# Mutating a helical minibinder against a minor tail protein

The target is a minor tail protein, or possibly one domain of it. Its binding site combines hydrophobic side chains on strands with loops that offer more nonpolar surface, exposed backbone and positively charged arginines.

Target sequence: MPRVALTVTQLTRAGVAAPTPANGDPVNNHSVQNNGRVFLLVQNAGTTVPRTLTLRLPGVTDGQAITPRTVELATETERYIGPFPVDQYGSILQIDVDNAELKLSAFGI

Starting minibinder, 74 residues: NNYYSEEKKGLITTIKIYSGMIDLMIEYMSKEELQDIKKKLEELKKDAKSLPKEYTIELDKMLKRLDKRLEAMQ

Modelled complex:
Amino acid sequence: MPRVALTVTQLTRAGVAAPTPANGDPVNNHSVQNNGRVFLLVQNAGTTVPRTLTLRLPGVTDGQAITPRTVELATETERYIGPFPVDQYGSILQIDVDNAELKLSAFGI
Amino acid sequence: NNYYSEEKKGLITTIKIYSGMIDLMIEYMSKEELQDIKKKLEELKKDAKSLPKEYTIELDKMLKRLDKRLEAMQ
């Protein structure tokens, strides 16, 4: 199933307003075009349950898939995450979310 | 939950995003990118005079980090 693409907002442009965060889609998950100069803002808008964002690492080590990177967010918290080197994360950053209470924004420099 | 105008809310959000960017990316920025960001933070600082003082203090901290990084690249 195709992942929902996040738009990368370039912060080097003068006067760019902050975009509205995207709702996490735990059914389809997300992708970001990644040139190695991207970072994420991830927000848990929930009040009761910690939520987990998962970053997929493409490739294999000794024929086995690489263990994904997980990031847990406590209720009503936010995290800035990045950068994502292309040799580790690929040119398409693959992001899984466990719930729509995770709100996602992608930024580039 | 905020009593700020849309303009002031946008400024606060922008300051927070730049702070996060600098925390994560400062070592990956070129000298030219650091100088461009410095110019933008100086412009933001002018606009931030209408905000609580804590935002100007945060912008000054960011500017000091950029200056320190630029000095290290000479």
């Amino acid at each position: 199933m195709p992942r929902v693409a996040l738009t990368v907002t370039q912060l080097t442009r003068a006067g760019v307003a902050a975009p509205t965060p995207a709702n996490g889609d735990p059914v389809n998950n997300h992708s970001v075009q990644n040139n190695g100069r991207v970072f994420l803002l991830v927000q848990n808008a929930g009040t009761t349950v910690p939520r987990t964002l998962t970053l997929r690492l493409p490739g294999v080590t000794d024929g086995q898939a690489i263990t994904p990177r997980t990031v847990e967010l406590a209720t009503e918290t936010e995290r800035y995450i990045g950068p994502f080197p292309v040799d580790q994360y690929g040119s398409i950053l693959q992001i899984d979310v466990d719930n729509a209470e995770l709100k996602l924004s992608a930024f580039g420099i | 939950n905020n009593y700020y105008s849309e303009e002031k809310k946008g400024l606060i959000t922008t300051i927070k995003i730049y702070s996060g960017m600098i925390d994560l990316m400062i070592e990956y920025m070129s000298k030219e990118e650091l100088q461009d960001i410095k110019k933008k933070l100086e412009e933001l600082k002018k606009d931030a005079k209408s905000l609580p003082k804590e935002y100007t203090i945060e912008l000054d901290k960011m500017l000091k980090r950029l200056d320190k990084r630029l000095e290290a690249m000479q």

The target's strands supply Phe39, Tyr80, Ile81 and Phe107, while its loops supply Leu11 through Ala18, Arg37, Gly82, Pro83 and Ile109. The binder lays its first helix across this surface, with support from its second.

All structures and binding outcomes here are computed predictions, not measurements. Each candidate is compared with the baseline, the best design so far.

## M29Y + K40D

M29Y + K40D is predicted to bind worse. The binder's Tyr29 keeps methionine's contact with target Ile109 and adds Phe39. Asp40, however, loses lysine's packing along target Thr12 to Ala14 and its hydrogen bond to the Thr12 backbone, and the binder shifts. That loss may be the cause, though neither mutation is tested alone.

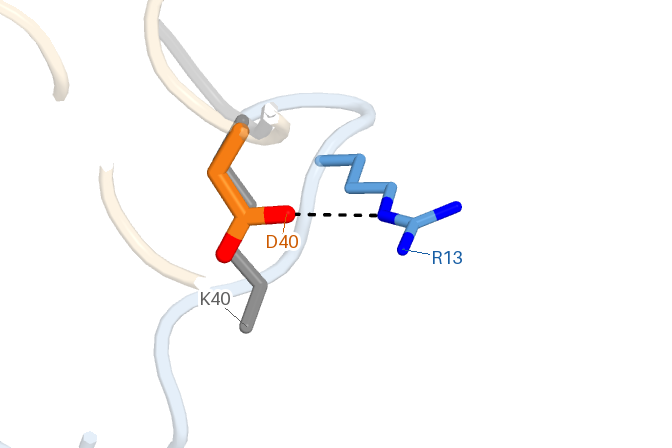
K40D near target Arg13, with the old binder laid onto the new pose, the old side chain gray, the new one orange and the target blue. Throughout, dashed lines are the polar contacts of just the one model drawn; some don't hold up in repeat predictions, and the text doesn't count them.

## Y28W

The calculation disfavors Y28W. Tryptophan still rests against target Pro83, but the hydrogen bond from the binder's backbone at this position to target Arg37 disappears. The larger ring may fit this spot less comfortably.

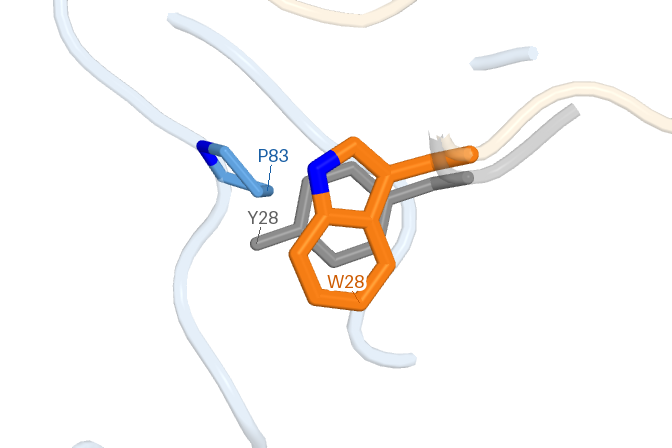
Y28W beside target Pro83.

## M25H + Y28R

M25H + Y28R is expected to hurt badly. The binder's Met25 and Tyr28 normally cover the patch around target Arg37, Phe39, Pro83 and Ile109. This candidate cannot be placed reliably, so its contacts are unknown, but more polar side chains and a positive charge near Arg37 plausibly suit the patch poorly.

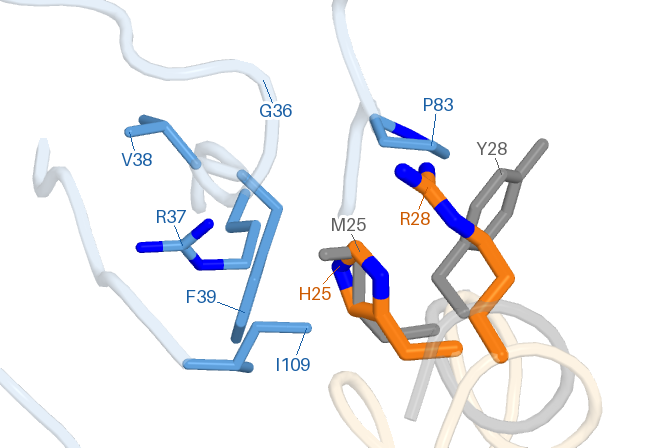
M25H + Y28R with target Arg37, Phe39, Pro83 and Ile109.

## I17H + E33I

The predicted effect of I17H + E33I is strongly negative. In a shifted pose, the binder's His17 still touches target Leu11 and Phe107, leaves Ala18 and hydrogen-bonds to Tyr80. On the second helix, Ile33 trades glutamate's salt bridge with target Arg37 for contact with Ile109. Either the lost charge pair or a polar ring among hydrophobic neighbors could be responsible.

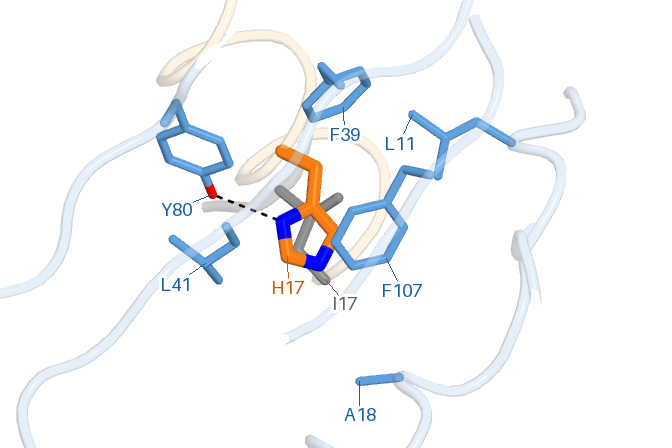
I17H among target Leu11, Ala18, Tyr80 and Phe107.

## T13I + M21N

T13I + M21N leaves predicted binding about the same. The binder's Ile13 reaches target Val16 as well as Ala18, while Asn21 keeps Phe39 and Ile109 and exchanges Leu11 for Tyr80. The binder moves, gaining hydrogen bonds to target Val16 and losing those to Leu11 and Tyr80, perhaps an even trade.

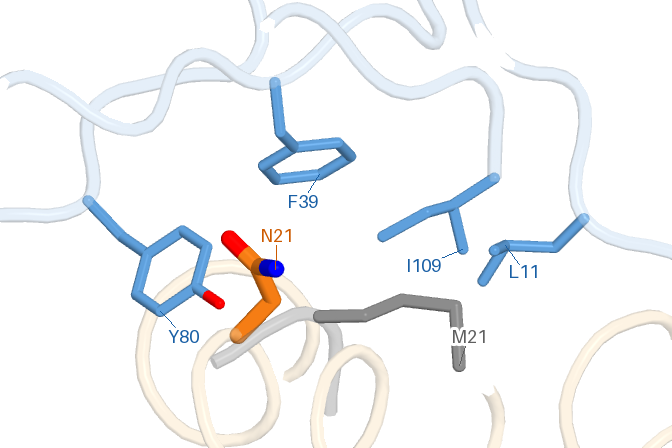
M21N with target Leu11, Phe39, Tyr80 and Ile109.

## I17V + E33L

I17V + E33L is predicted to bind far more weakly. As the pose shifts, the binder's Val17 retains target Leu11 and Phe107 and swaps Ala18 for Phe39. Leu33 lies against target Arg37, Pro83 and Ile109 but cannot form a salt bridge. Both candidates that remove Glu33 fare poorly, suggesting that its charge matters in the starting design.

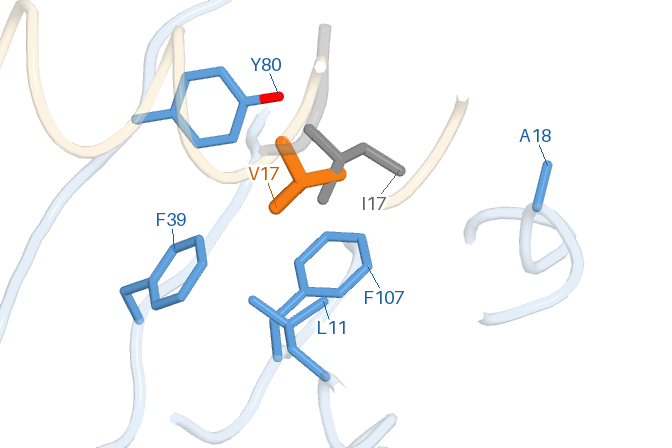
I17V near target Leu11, Ala18, Phe39 and Phe107.

## M25I

M25I is predicted to bind far more tightly and replaces the starting design as the baseline. Where the binder's Met25 spreads over target Arg37, Phe39, Pro83 and Ile109, isoleucine touches only Phe39 and Ile109.

The binder also resettles. Its Gly10 and Thr14 now hydrogen-bond to the backbone of target Val16, its Tyr18 packs against Leu11 instead of hydrogen-bonding to it, and its Lys16 loses the bond to Tyr80. Similar rearrangements appear in candidates that bring no gain, so the likely advantage is how the shorter, branched side chain fits this pose.

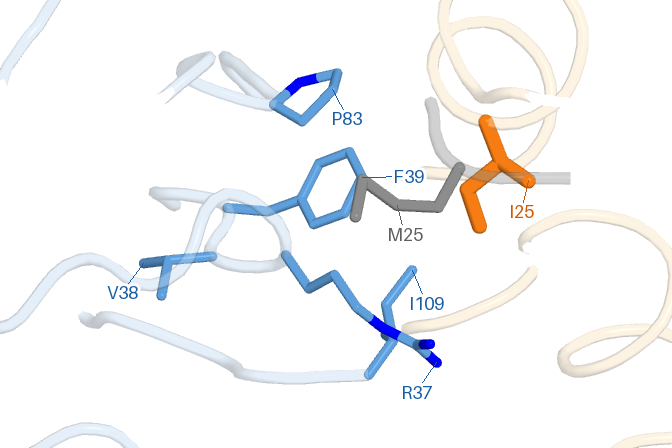
M25I with target Arg37, Phe39, Pro83 and Ile109.

## T14K + M29V

T14K + M29V is heavily disfavored by the calculation. In the baseline, Thr14 bonds to the target's Val16 backbone, and the loop residue Met29 covers target Arg37, Phe39 and Ile109. Neither replacement holds a lasting contact, and the binder's Gly10 also lets go of Val16. The interface appears to loosen at both ends of the helix.

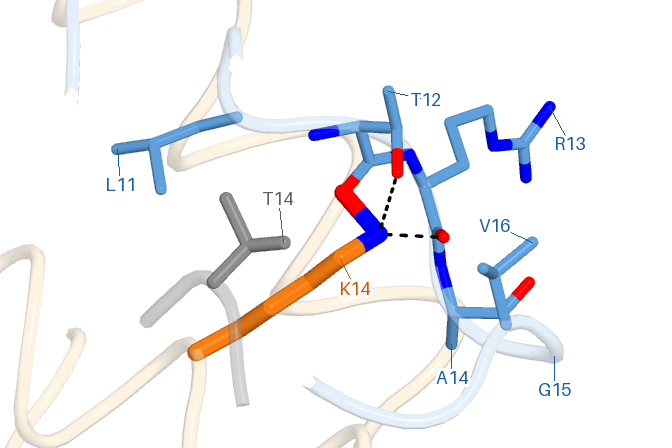
T14K beside the target loop from Leu11 to Val16.

## L24P + Y28F

Weaker binding is predicted for L24P + Y28F. The binder's Phe28 preserves tyrosine's contact with target Pro83. Pro24 keeps only Phe39, giving up leucine's reach to target Tyr80, Ile81 and Gly82. Proline also tends to disrupt helices, making it the likelier culprit.

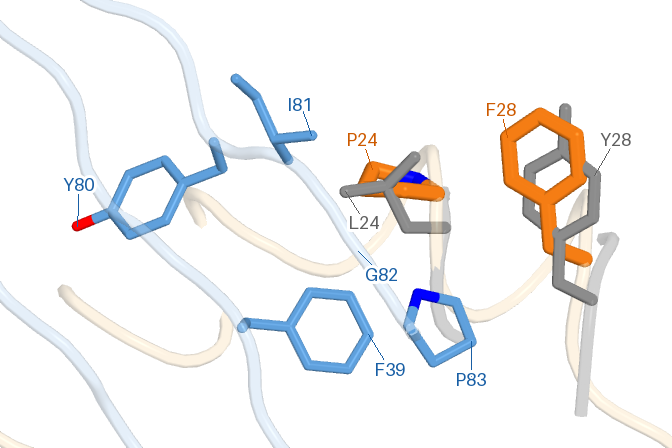
L24P + Y28F with target Phe39 and Tyr80 through Pro83.

## G20I + L44Q

G20I + L44Q is predicted to bind much worse. In the baseline, Gly20 just grazes target Tyr80, and Leu44 just grazes Arg13. No dependable pose emerges for the candidate, so contacts cannot explain the result. One possibility is that isoleucine needs more room than the target leaves beside glycine.

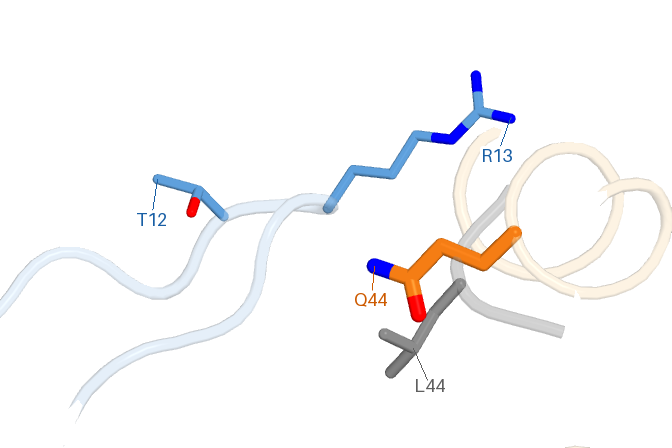
L44Q near target Thr12 and Arg13, with the candidate laid onto the earlier design's pose.

## M21I

M21I is expected to make little difference, and the baseline stays. Isoleucine meets target Phe39 and Tyr80 just as methionine does, suggesting that either hydrophobic shape serves against these rings.

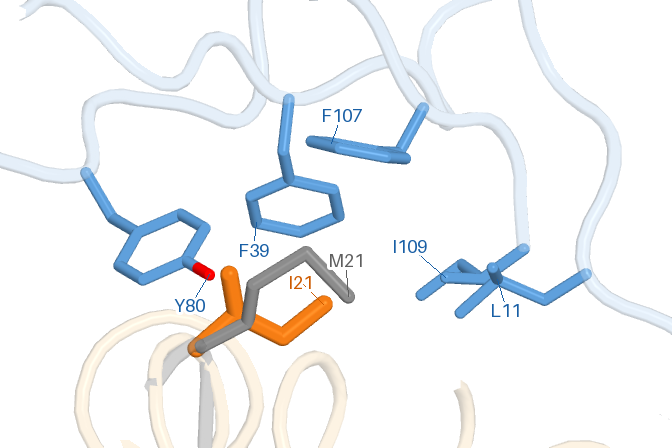
M21I among target Leu11, Phe39, Tyr80, Phe107 and Ile109.

## L44F

The predicted effect of L44F is neutral, so it is not kept. Phenylalanine turns leucine's glancing contact with target Arg13 into packing against Thr12 and Arg13, while the binder's Thr14 moves its hydrogen bond from target Val16 to Thr12. Extra contact with this loop apparently adds little.

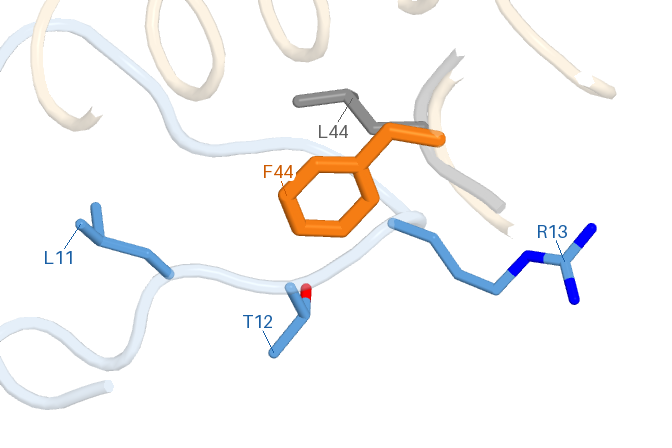
L44F beside target Leu11, Thr12 and Arg13.

## T14I + M21G

T14I + M21G is expected to hurt considerably. The binder's Ile14 replaces threonine's hydrogen bond with packing against target Leu11 and Val16, and Gly10 loses its bond to Val16 too. Gly21 scarcely reaches target Phe39 and Tyr80. Removing that side chain may leave a gap and destabilize the helix, although Ile14 could share the blame.

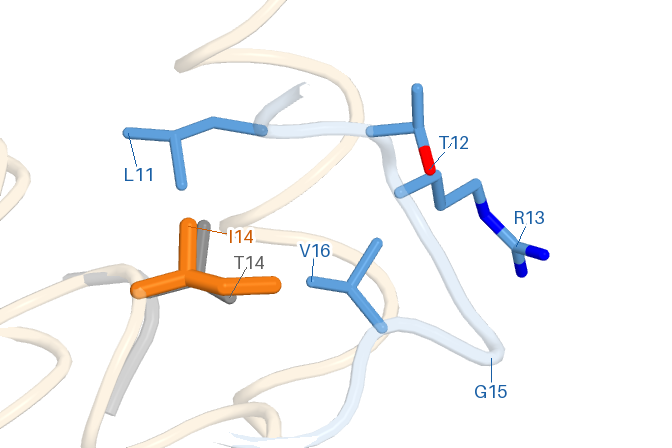
T14I with target Leu11, Thr12, Arg13, Gly15 and Val16.

## T14V + M29F

T14V + M29F is predicted to bind better and becomes the baseline, with M25I retained. The binder's Val14 gives up threonine's hydrogen bond and nestles against target Gly15 and Val16. Phe29 keeps methionine's contacts with target Arg37, Phe39 and Ile109 and adds Pro83. Elsewhere, binder Thr13 gains target Val16, and binder Met21 gains Ile109. The aromatic ring may fill its patch more completely, but the gain belongs to the pair.

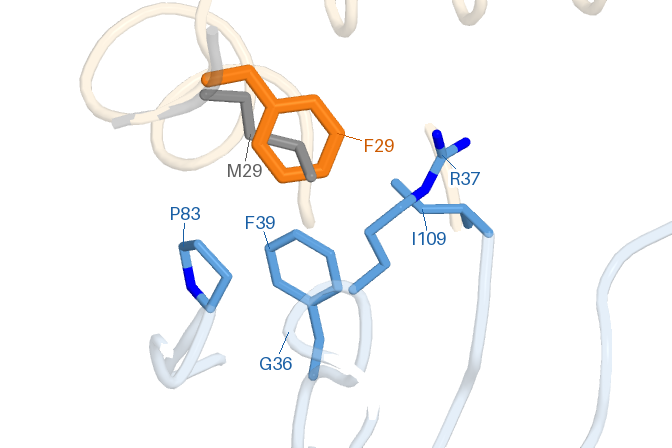
M29F with target Arg37, Phe39, Pro83 and Ile109.

## K8Q + I17V

K8Q + I17V is predicted to bind about as well as the baseline and is not carried forward. Binder position 8 has no persistent target contact with either side chain, and Val17 keeps isoleucine's contacts with target Leu11 and Phe107. This tolerance points to E33L as the problem in I17V + E33L, although the baseline has since changed.

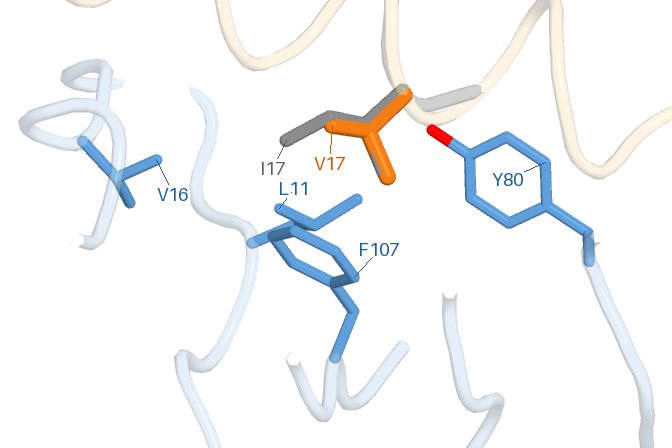
I17V near target Leu11, Val16, Tyr80 and Phe107.

## M21I on the updated baseline

The calculation neither favors nor disfavors M21I here, so Met21 stays. Both side chains touch target Phe39, Tyr80 and Ile109. The binder's Ile25 loses contact with Phe39, with no evident net cost.

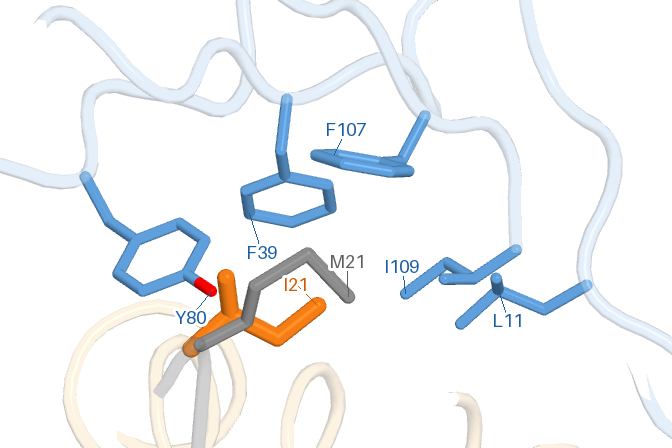
M21I with target Leu11, Phe39, Tyr80, Phe107 and Ile109.

## The resulting design: T14V + M25I + M29F

The best design overall carries T14V + M25I + M29F. It is predicted to bind far better than the start, and its interface is modelled with confidence.

Final sequence: NNYYSEEKKGLITVIKIYSGMIDLIIEYFSKEELQDIKKKLEELKKDAKSLPKEYTIELDKMLKRLDKRLEAMQ

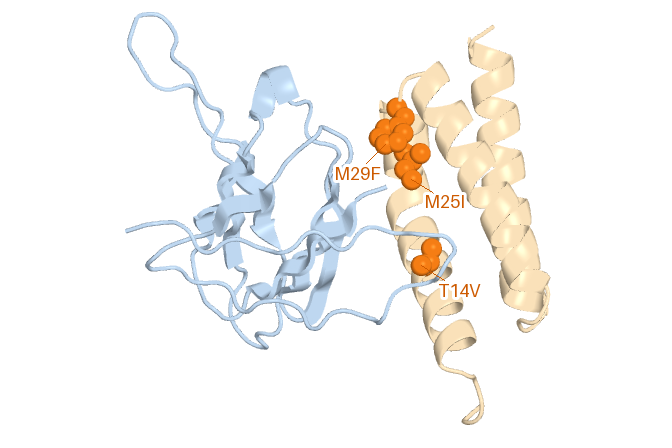
The whole final complex, with the target pale blue, the binder pale orange and the side chains changed by T14V + M25I + M29F as orange spheres.

## What this target wants from a binder

The predictions favor a helix with a well-fitted hydrophobic face. The clearest preference is isoleucine at binder position 25, against target Phe39 and Ile109. Around it, the binder's Leu24 covers target Phe39 and Tyr80 to Gly82, and its Tyr28 covers Pro83. Binder position 17 accepts isoleucine or valine against Leu11 and Phe107. Position 21 accepts methionine or isoleucine, and even asparagine alongside T13I. Valine at 14 and phenylalanine at 29 are favored together.

Polar contacts border this face. In the final model, the binder's Gly10 bonds backbone to backbone with target Val16, while its Asp36 and Asp47 form salt bridges with target Arg37 and Arg13, respectively. None of those binder positions is tested by mutation.

The predictions argue against tryptophan at binder position 28. Less certainly, because the evidence comes from paired mutations, they also discourage proline at 24, glycine at 21, bulk at 20, histidine at 17 or 25, arginine at 28, lysine at 14 with valine at 29, aspartate at 40 and hydrophobic replacements for Glu33.